A phenylalanine on one of the target's helices marked this site, its ring lying at one end of a largely nonpolar strip of valine, alanine and proline. The target was an amidohydrolase-related domain-containing protein from Rhodococcus opacus, and the binder was a helical miniprotein of 68 residues. All structures and binding effects described here were computed, and only experiments could confirm them.

Target sequence: MMFRHDDLTNLTYGDEVPSPDHVAMDPVLDFCAQNDAPISLHHDSSSVKMPDRHEYAGSLQRALERHPSTSVVWCHAGVSRQVVPSGQLDLVRGMIERHRNLTVELSWVLLDRIADESSADKDWVRLVARQPERFVVGTDAVARADTVDTRGRQIRTFLSALPASAAECVGFRNAEALWFG

Starting binder sequence: SRRRRRRRKRRKFLEEFVEVLEEFLEIFIEELKESSSSSSSMSETKKEFVEAVRSFIRALKRYLRRNQ

A model of the two together, with the target as the first chain:
Amino acid sequence: MMFRHDDLTNLTYGDEVPSPDHVAMDPVLDFCAQNDAPISLHHDSSSVKMPDRHEYAGSLQRALERHPSTSVVWCHAGVSRQVVPSGQLDLVRGMIERHRNLTVELSWVLLDRIADESSADKDWVRLVARQPERFVVGTDAVARADTVDTRGRQIRTFLSALPASAAECVGFRNAEALWFG
Amino acid sequence: SRRRRRRRKRRKFLEEFVEVLEEFLEIFIEELKESSSSSSSMSETKKEFVEAVRSFIRALKRYLRRNQ
């Protein structure tokens, strides 16, 4: 589901759209838990005007706490083209520490912050290597024809910087367990 | 067969998901009615969101009819 995301629902609507912790989401999140069905959430961590505040992370945290049996995948860790925050590494570290039902998808414009064609960010590699079961790569989010080869190279560069077992977890095993398991 | 059983489970899951999305809309619309007395511009933005969800529900229902 898409919440506060980029120029479609964050810039245009901001606080007007429901947050992940809105009471209307309770039956949706409970249904996902009851069926062992993970849910992908697109939810920017900050408003467009104040990108370093991470004030929208709180609603995701409340949803995760209220629904501990619901498996949630946080797409691109709340980074978008309009919301390019500082401190995303520390936010993600804290979120996965506090919320065991959270998986982070390394996808889309988040990939621009963690790898290029030749090297991967050392701090992101360390975070992912310590807890590889908490991350997946996003294949559908990189399926746009005009960016697919760039995203593919970023993913390969990042995965090649991980230990082999961590790269397998992040690259395919975690997604298999999450969506099929 | 396992494939036939998987298709029945998926269909049942999607039928229940449609009902859950309709419940989401009922709750959200009721909350919208309570808050609409305070701002009309906020109501218009929320109405656009509701219509997007309704459109998605209609698409799911069409998919389910075609794959009976």

The binder's first helix lay along the strip. Its Phe13, Glu16, Phe17 and Val20 gathered around that ring, the target's Phe31, while its Phe24 and Ile27 covered the target's Ala24 and its neighbors. Farther along, binder Phe28 and Glu31 met a target loop at His22, and the second helix touched the target's Tyr13, Glu16 and Pro18. Each mutant, made by swapping binder residues, was compared with the parent sequence, meaning the best design up to that point.

Glu31→Ile left the modelled interaction about the same. Glutamate had rested against the target's His22, whereas isoleucine leaned on the adjacent Val23. One contact at the edge of the site seemed to have been traded for another of similar worth, and the parent sequence was kept.

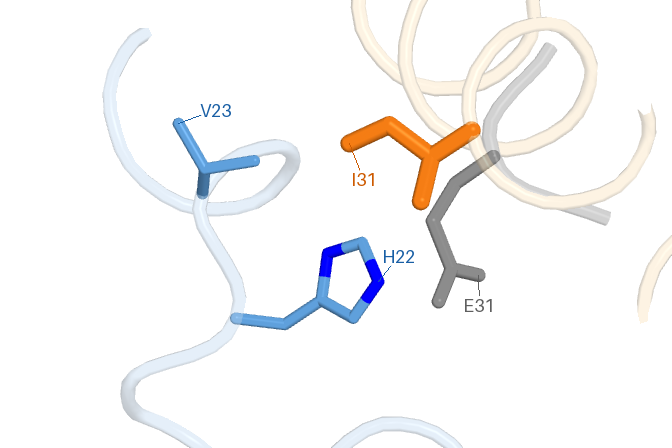
Glu31→Ile beside target His22 and Val23, with the old side chain in gray, the new one in orange and target residues in blue. Throughout, dashed lines are the polar contacts of just the one model drawn; some don't hold up in repeat predictions, and the text doesn't count them.

Phe13→Trp was computed to be unfavorable. Phenylalanine had fitted against the target's Phe31 and Asn35, but the tryptophan mutant could not be placed reliably on the target. The larger double ring may have needed more room than this end of the strip offered.

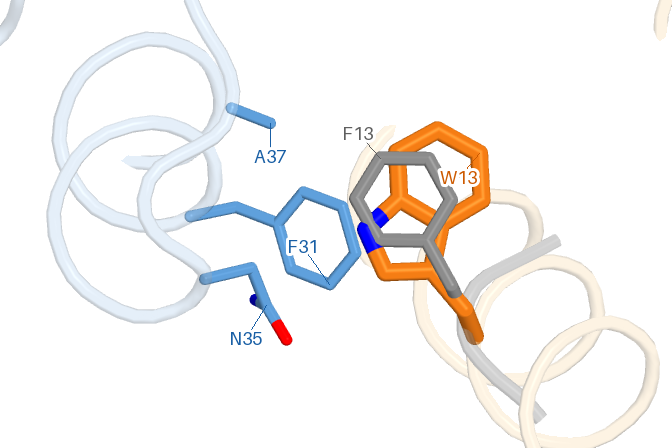
Phe13→Trp with target Phe31, Asn35 and Ala37.

With Glu16→Pro + Phe24→Leu, the modelled interaction got weaker. Binder Glu16 had touched the target's Phe31, and Phe24 had covered its Ala24, Met25 and Val28; the mutant's binding mode was uncertain. Proline tends to disrupt a helix and leucine covers less surface than phenylalanine, so either swap could have been responsible.

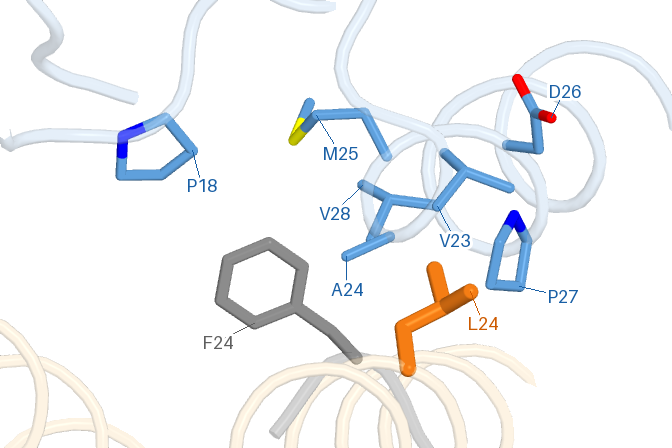
Phe24→Leu, overlaid on the earlier design's pose, near target Ala24, Met25 and Val28.

Ile27→Tyr + Lys46→Ile also weakened the modelled interaction. Ile27 had nestled among the target's Val23, Ala24 and Pro27, while Lys46 only grazed its Glu16. No dependable arrangement emerged for the mutant. Crowding by tyrosine was a plausible cause, although the two swaps were not separated.

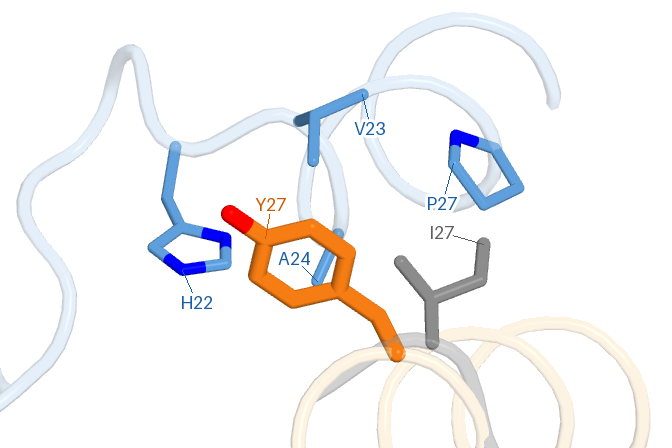
Ile27→Tyr, overlaid on the earlier design's pose, with target Val23, Ala24 and Pro27.

Thr45→Val made little difference to the modelled interaction and was not retained. On the second helix, threonine had touched the target's Tyr13 and Glu16, and valine kept only Tyr13. The two side chains are nearly the same shape, so the result suggested that the hydroxyl contributed little.

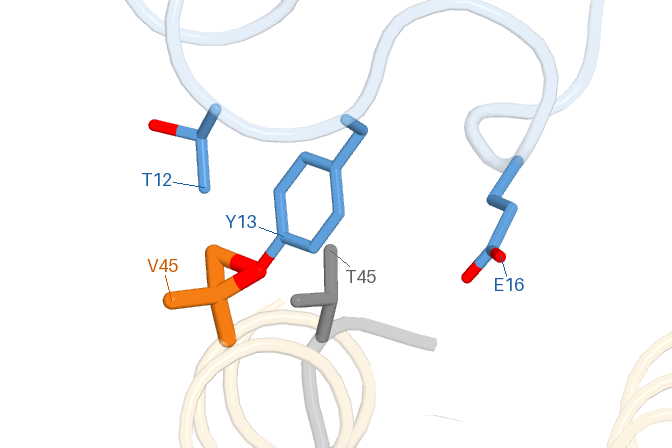
Thr45→Val near target Tyr13 and Glu16.

Glu16→Asp was computed to be roughly neutral, and the parent sequence stood. The shorter acid lay against the target's Phe31 just as glutamate had. This contact apparently did not depend on the exact reach of the side chain.

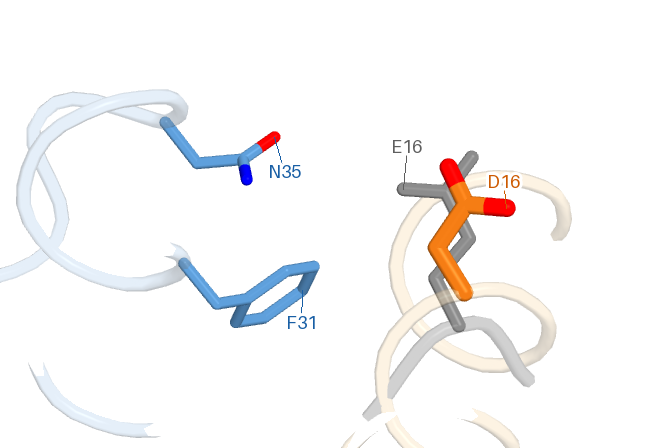
Glu16→Asp with target Phe31 and Asn35.

Arg4→Glu + Phe56→Arg strengthened the modelled interaction. Position 4 made no lasting contact with the target before or after. On the second helix, Phe56 had been similarly unengaged, but arginine reached the target's Asp7 and formed a salt bridge. That charge pair offered a likely explanation, though this mutant alone could not divide the credit. Both swaps entered the parent sequence.

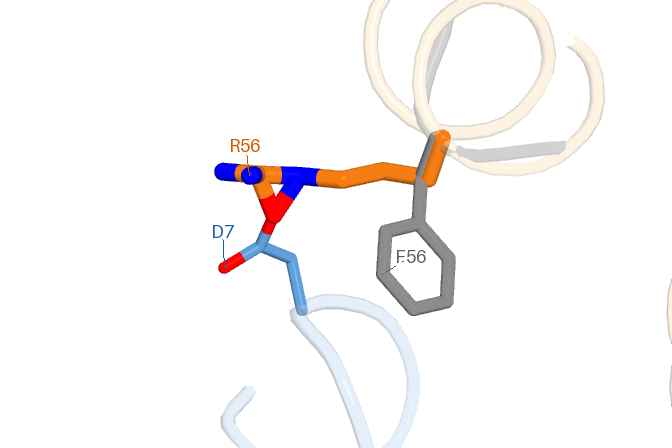
Phe56→Arg near target Asp7, with the old binder overlaid on the new pose.

The reversal Arg56→Phe was computed to be unfavorable. The salt bridge to the target's Asp7 disappeared, and phenylalanine found no stable partner in its place. Because binder Glu4 was still present, this mutant isolated a contribution from Arg56, which stayed in the parent sequence.

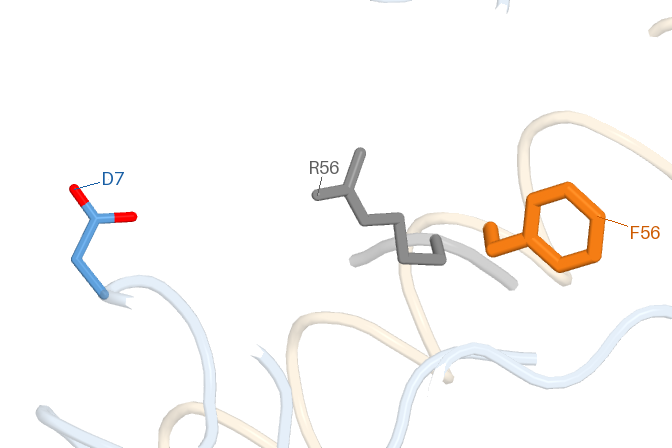
Arg56→Phe near target Asp7.

After Glu31→Tyr, the modelled interaction was weaker. In the current parent sequence, glutamate touched both His22 and Val23 of the target, and tyrosine retained only His22. Isoleucine had been tolerated here earlier, so the loss of charge seemed a less likely cause than the fit of a bulky ring.

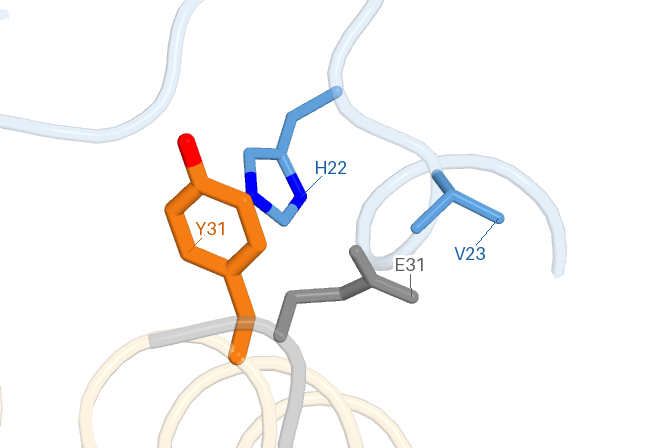
Glu31→Tyr beside target His22 and Val23.

Val20→Leu + Arg56→Phe made the modelled interaction far weaker. Valine had sat against the target's Val28 and Phe31, and arginine had paired with its Asp7; the mutant had no credible placement. Removing Arg56 alone had done less harm, which suggested that leucine added to the damage, perhaps by being too long for a closely packed spot.

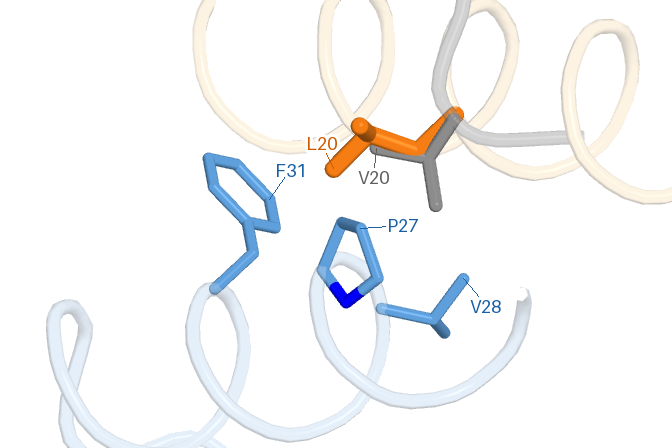
Val20→Leu with target Pro27, Val28 and Phe31.

Ile27→Met was computed to be strongly unfavorable. Isoleucine had fitted against the target's Val23, Ala24 and Pro27, but with methionine the binder's position became uncertain. Both residues are nonpolar and similar in size, so the compact, branched shape of isoleucine probably mattered. The earlier mutant carrying tyrosine here was consistent with that reading.

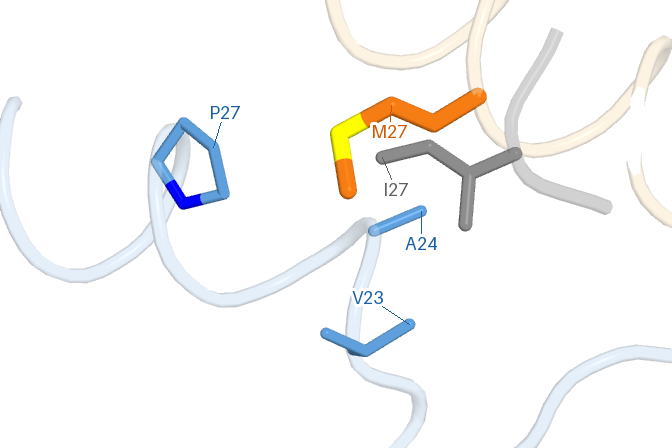
Ile27→Met with target Val23, Ala24 and Pro27.

With Phe17→Gln, the modelled interaction got much weaker. The binder's ring had lain against the target's Phe3 and Phe31, and the glutamine mutant yielded no trustworthy complex. A polar amide was probably a poor partner for these aromatic surfaces, which offered little to replace its hydrogen bonds to water.

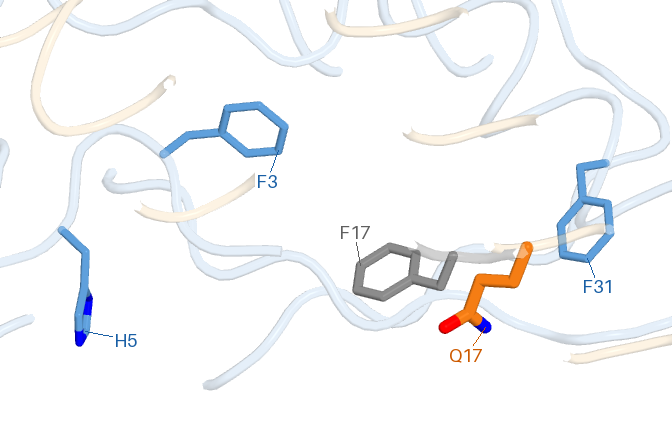
Phe17→Gln near target Phe3, His5 and Phe31.

Phe28→His sharply weakened the modelled interaction. Phenylalanine had rested on Pro18 and His22 in the target's loop, whereas the mutant's placement was unresolved. Histidine is also aromatic, but its smaller, more polar ring may have covered the proline too poorly.

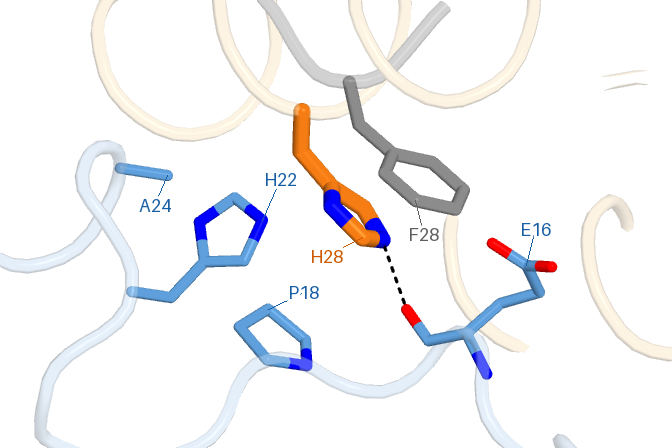
Phe28→His near target Glu16, Pro18 and His22.

For Phe13→Leu, the modelled interaction hardly changed, and phenylalanine was kept. Leucine preserved the contacts with the target's Phe31 and Asn35, giving up Ala37 and picking up Phe3. Taken with the tryptophan result, this suggested that the position suited a medium-sized hydrophobic group, aromatic or not.

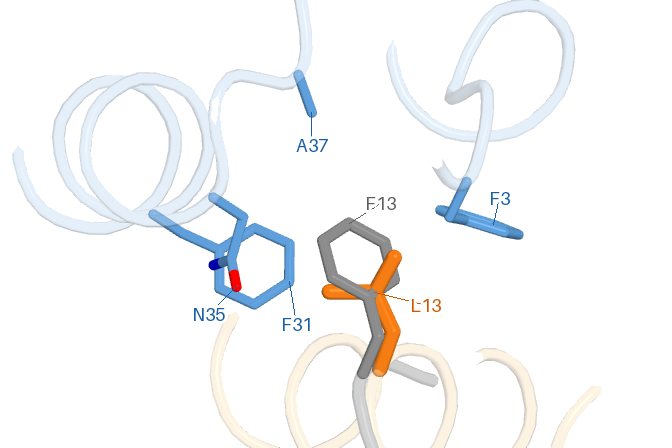
Phe13→Leu among target Phe3, Phe31, Asn35 and Ala37.

Phe28→Tyr was computed to be favorable. The ring still lay on the target's Pro18 and His22, and the tyrosine added a hydrogen bond to the backbone of the target's Glu16. Unlike histidine, it retained the six-membered ring and carried its polar group at the tip, which plausibly let it combine packing with hydrogen bonding. Tyr28 joined the parent sequence.

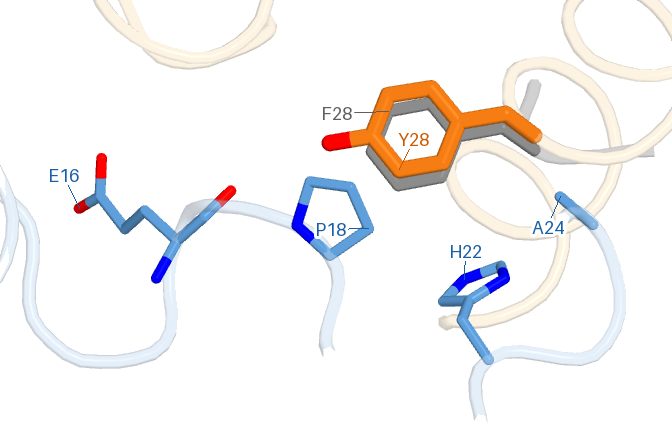
Phe28→Tyr with target Glu16, Pro18 and His22.

The modelled interaction got stronger with Phe17→Leu. In this parent sequence, phenylalanine touched only the target's Phe31, while leucine reached its Met1 and Phe3 as well. Leucine kept the nonpolar character that glutamine had lacked, and its branched shape may have settled into this corner more easily than a flat ring. The swap was carried forward.

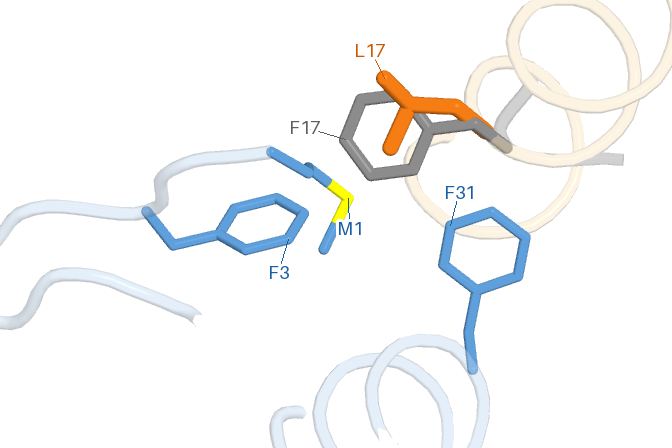
Phe17→Leu among target Met1, Phe3 and Phe31.

Phe13→Ser left the modelled interaction far weaker. Serine formed a hydrogen bond with the target's Asn35, but the packing against Phe31, Asn35 and Ala37 was gone. A small polar side chain apparently could not replace the hydrophobic cover that phenylalanine or leucine provided.

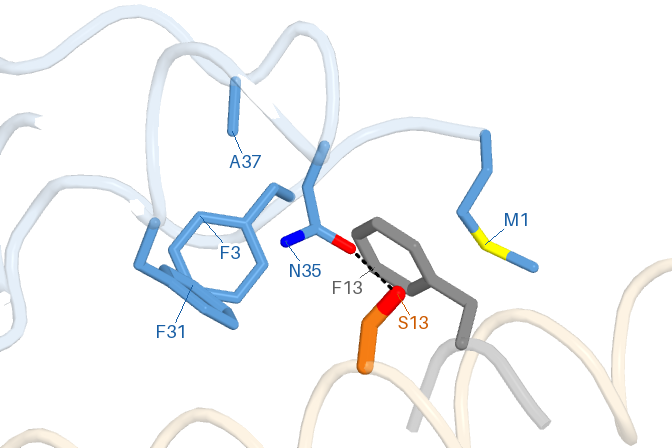
Phe13→Ser near target Phe31, Asn35 and Ala37.

Glu16→Gly was computed to be favorable and was adopted. Glutamate had pressed against the target's Phe31, which glycine merely brushed, and binder Val20 regained a contact with the target's Pro27 that had been present in the starting design. Removing the side chain may have let the helix settle in a way that shortening it to aspartate had not. Glycine usually costs helix stability, however, and the contacts did not fully explain the gain.

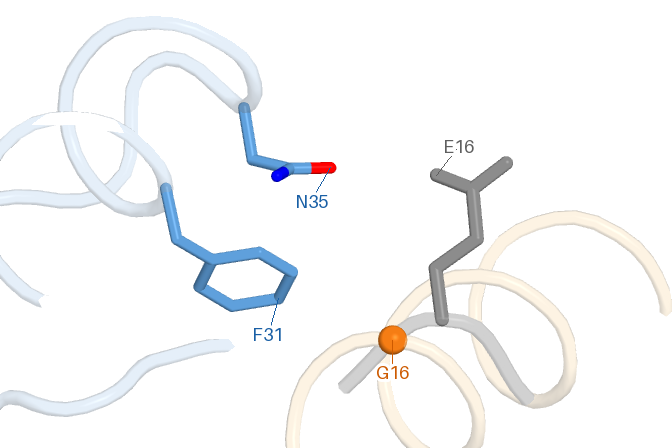
Glu16→Gly with target Phe31 and Asn35.

The best design thus carried Arg4→Glu + Glu16→Gly + Phe17→Leu + Phe28→Tyr + Phe56→Arg. Its modelled interaction was far stronger than that of the starting binder, and its interface was predicted with confidence.

Final binder sequence: SRRERRRRKRRKFLEGLVEVLEEFLEIYIEELKESSSSSSSMSETKKEFVEAVRSRIRALKRYLRRNQ

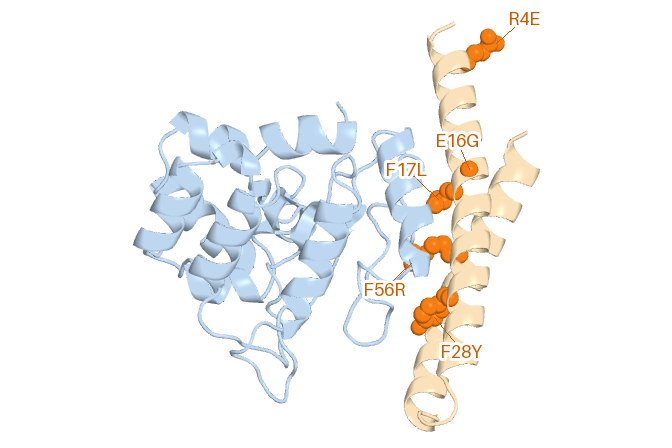
The final complex, with the target in pale blue, the binder in pale orange and the side chains that differ from the start as orange spheres.

In that model, binder Leu17 lay against the target's Leu8 and Phe31, and on the second helix Phe49 covered the target's Tyr13, Val17 and Pro18. Neither the Arg56 salt bridge nor the Tyr28 hydrogen bond appeared among the final contacts, so these polar links were less certain than the nonpolar packing.

For this target, the predictions favored a closely fitted hydrophobic face on the binder's first helix. Around the target's Phe31, they favored phenylalanine or leucine at binder position 13, leucine at 17, a small valine at 20 and glycine at 16. Along the strip from the target's Val23 to Val28, the best design kept the branched Ile27 and the broad ring of Phe24, although the latter was never tested alone. Tyrosine was preferred at binder position 28, over the target's Pro18 and His22, and arginine at 56, within reach of its Asp7. Binder positions 31 and 45 accepted isoleucine and valine, respectively, without gain. The predictions argued against polar replacements at 13 and 17, histidine at 28, methionine at 27, and added bulk at 13, 31 and probably 20.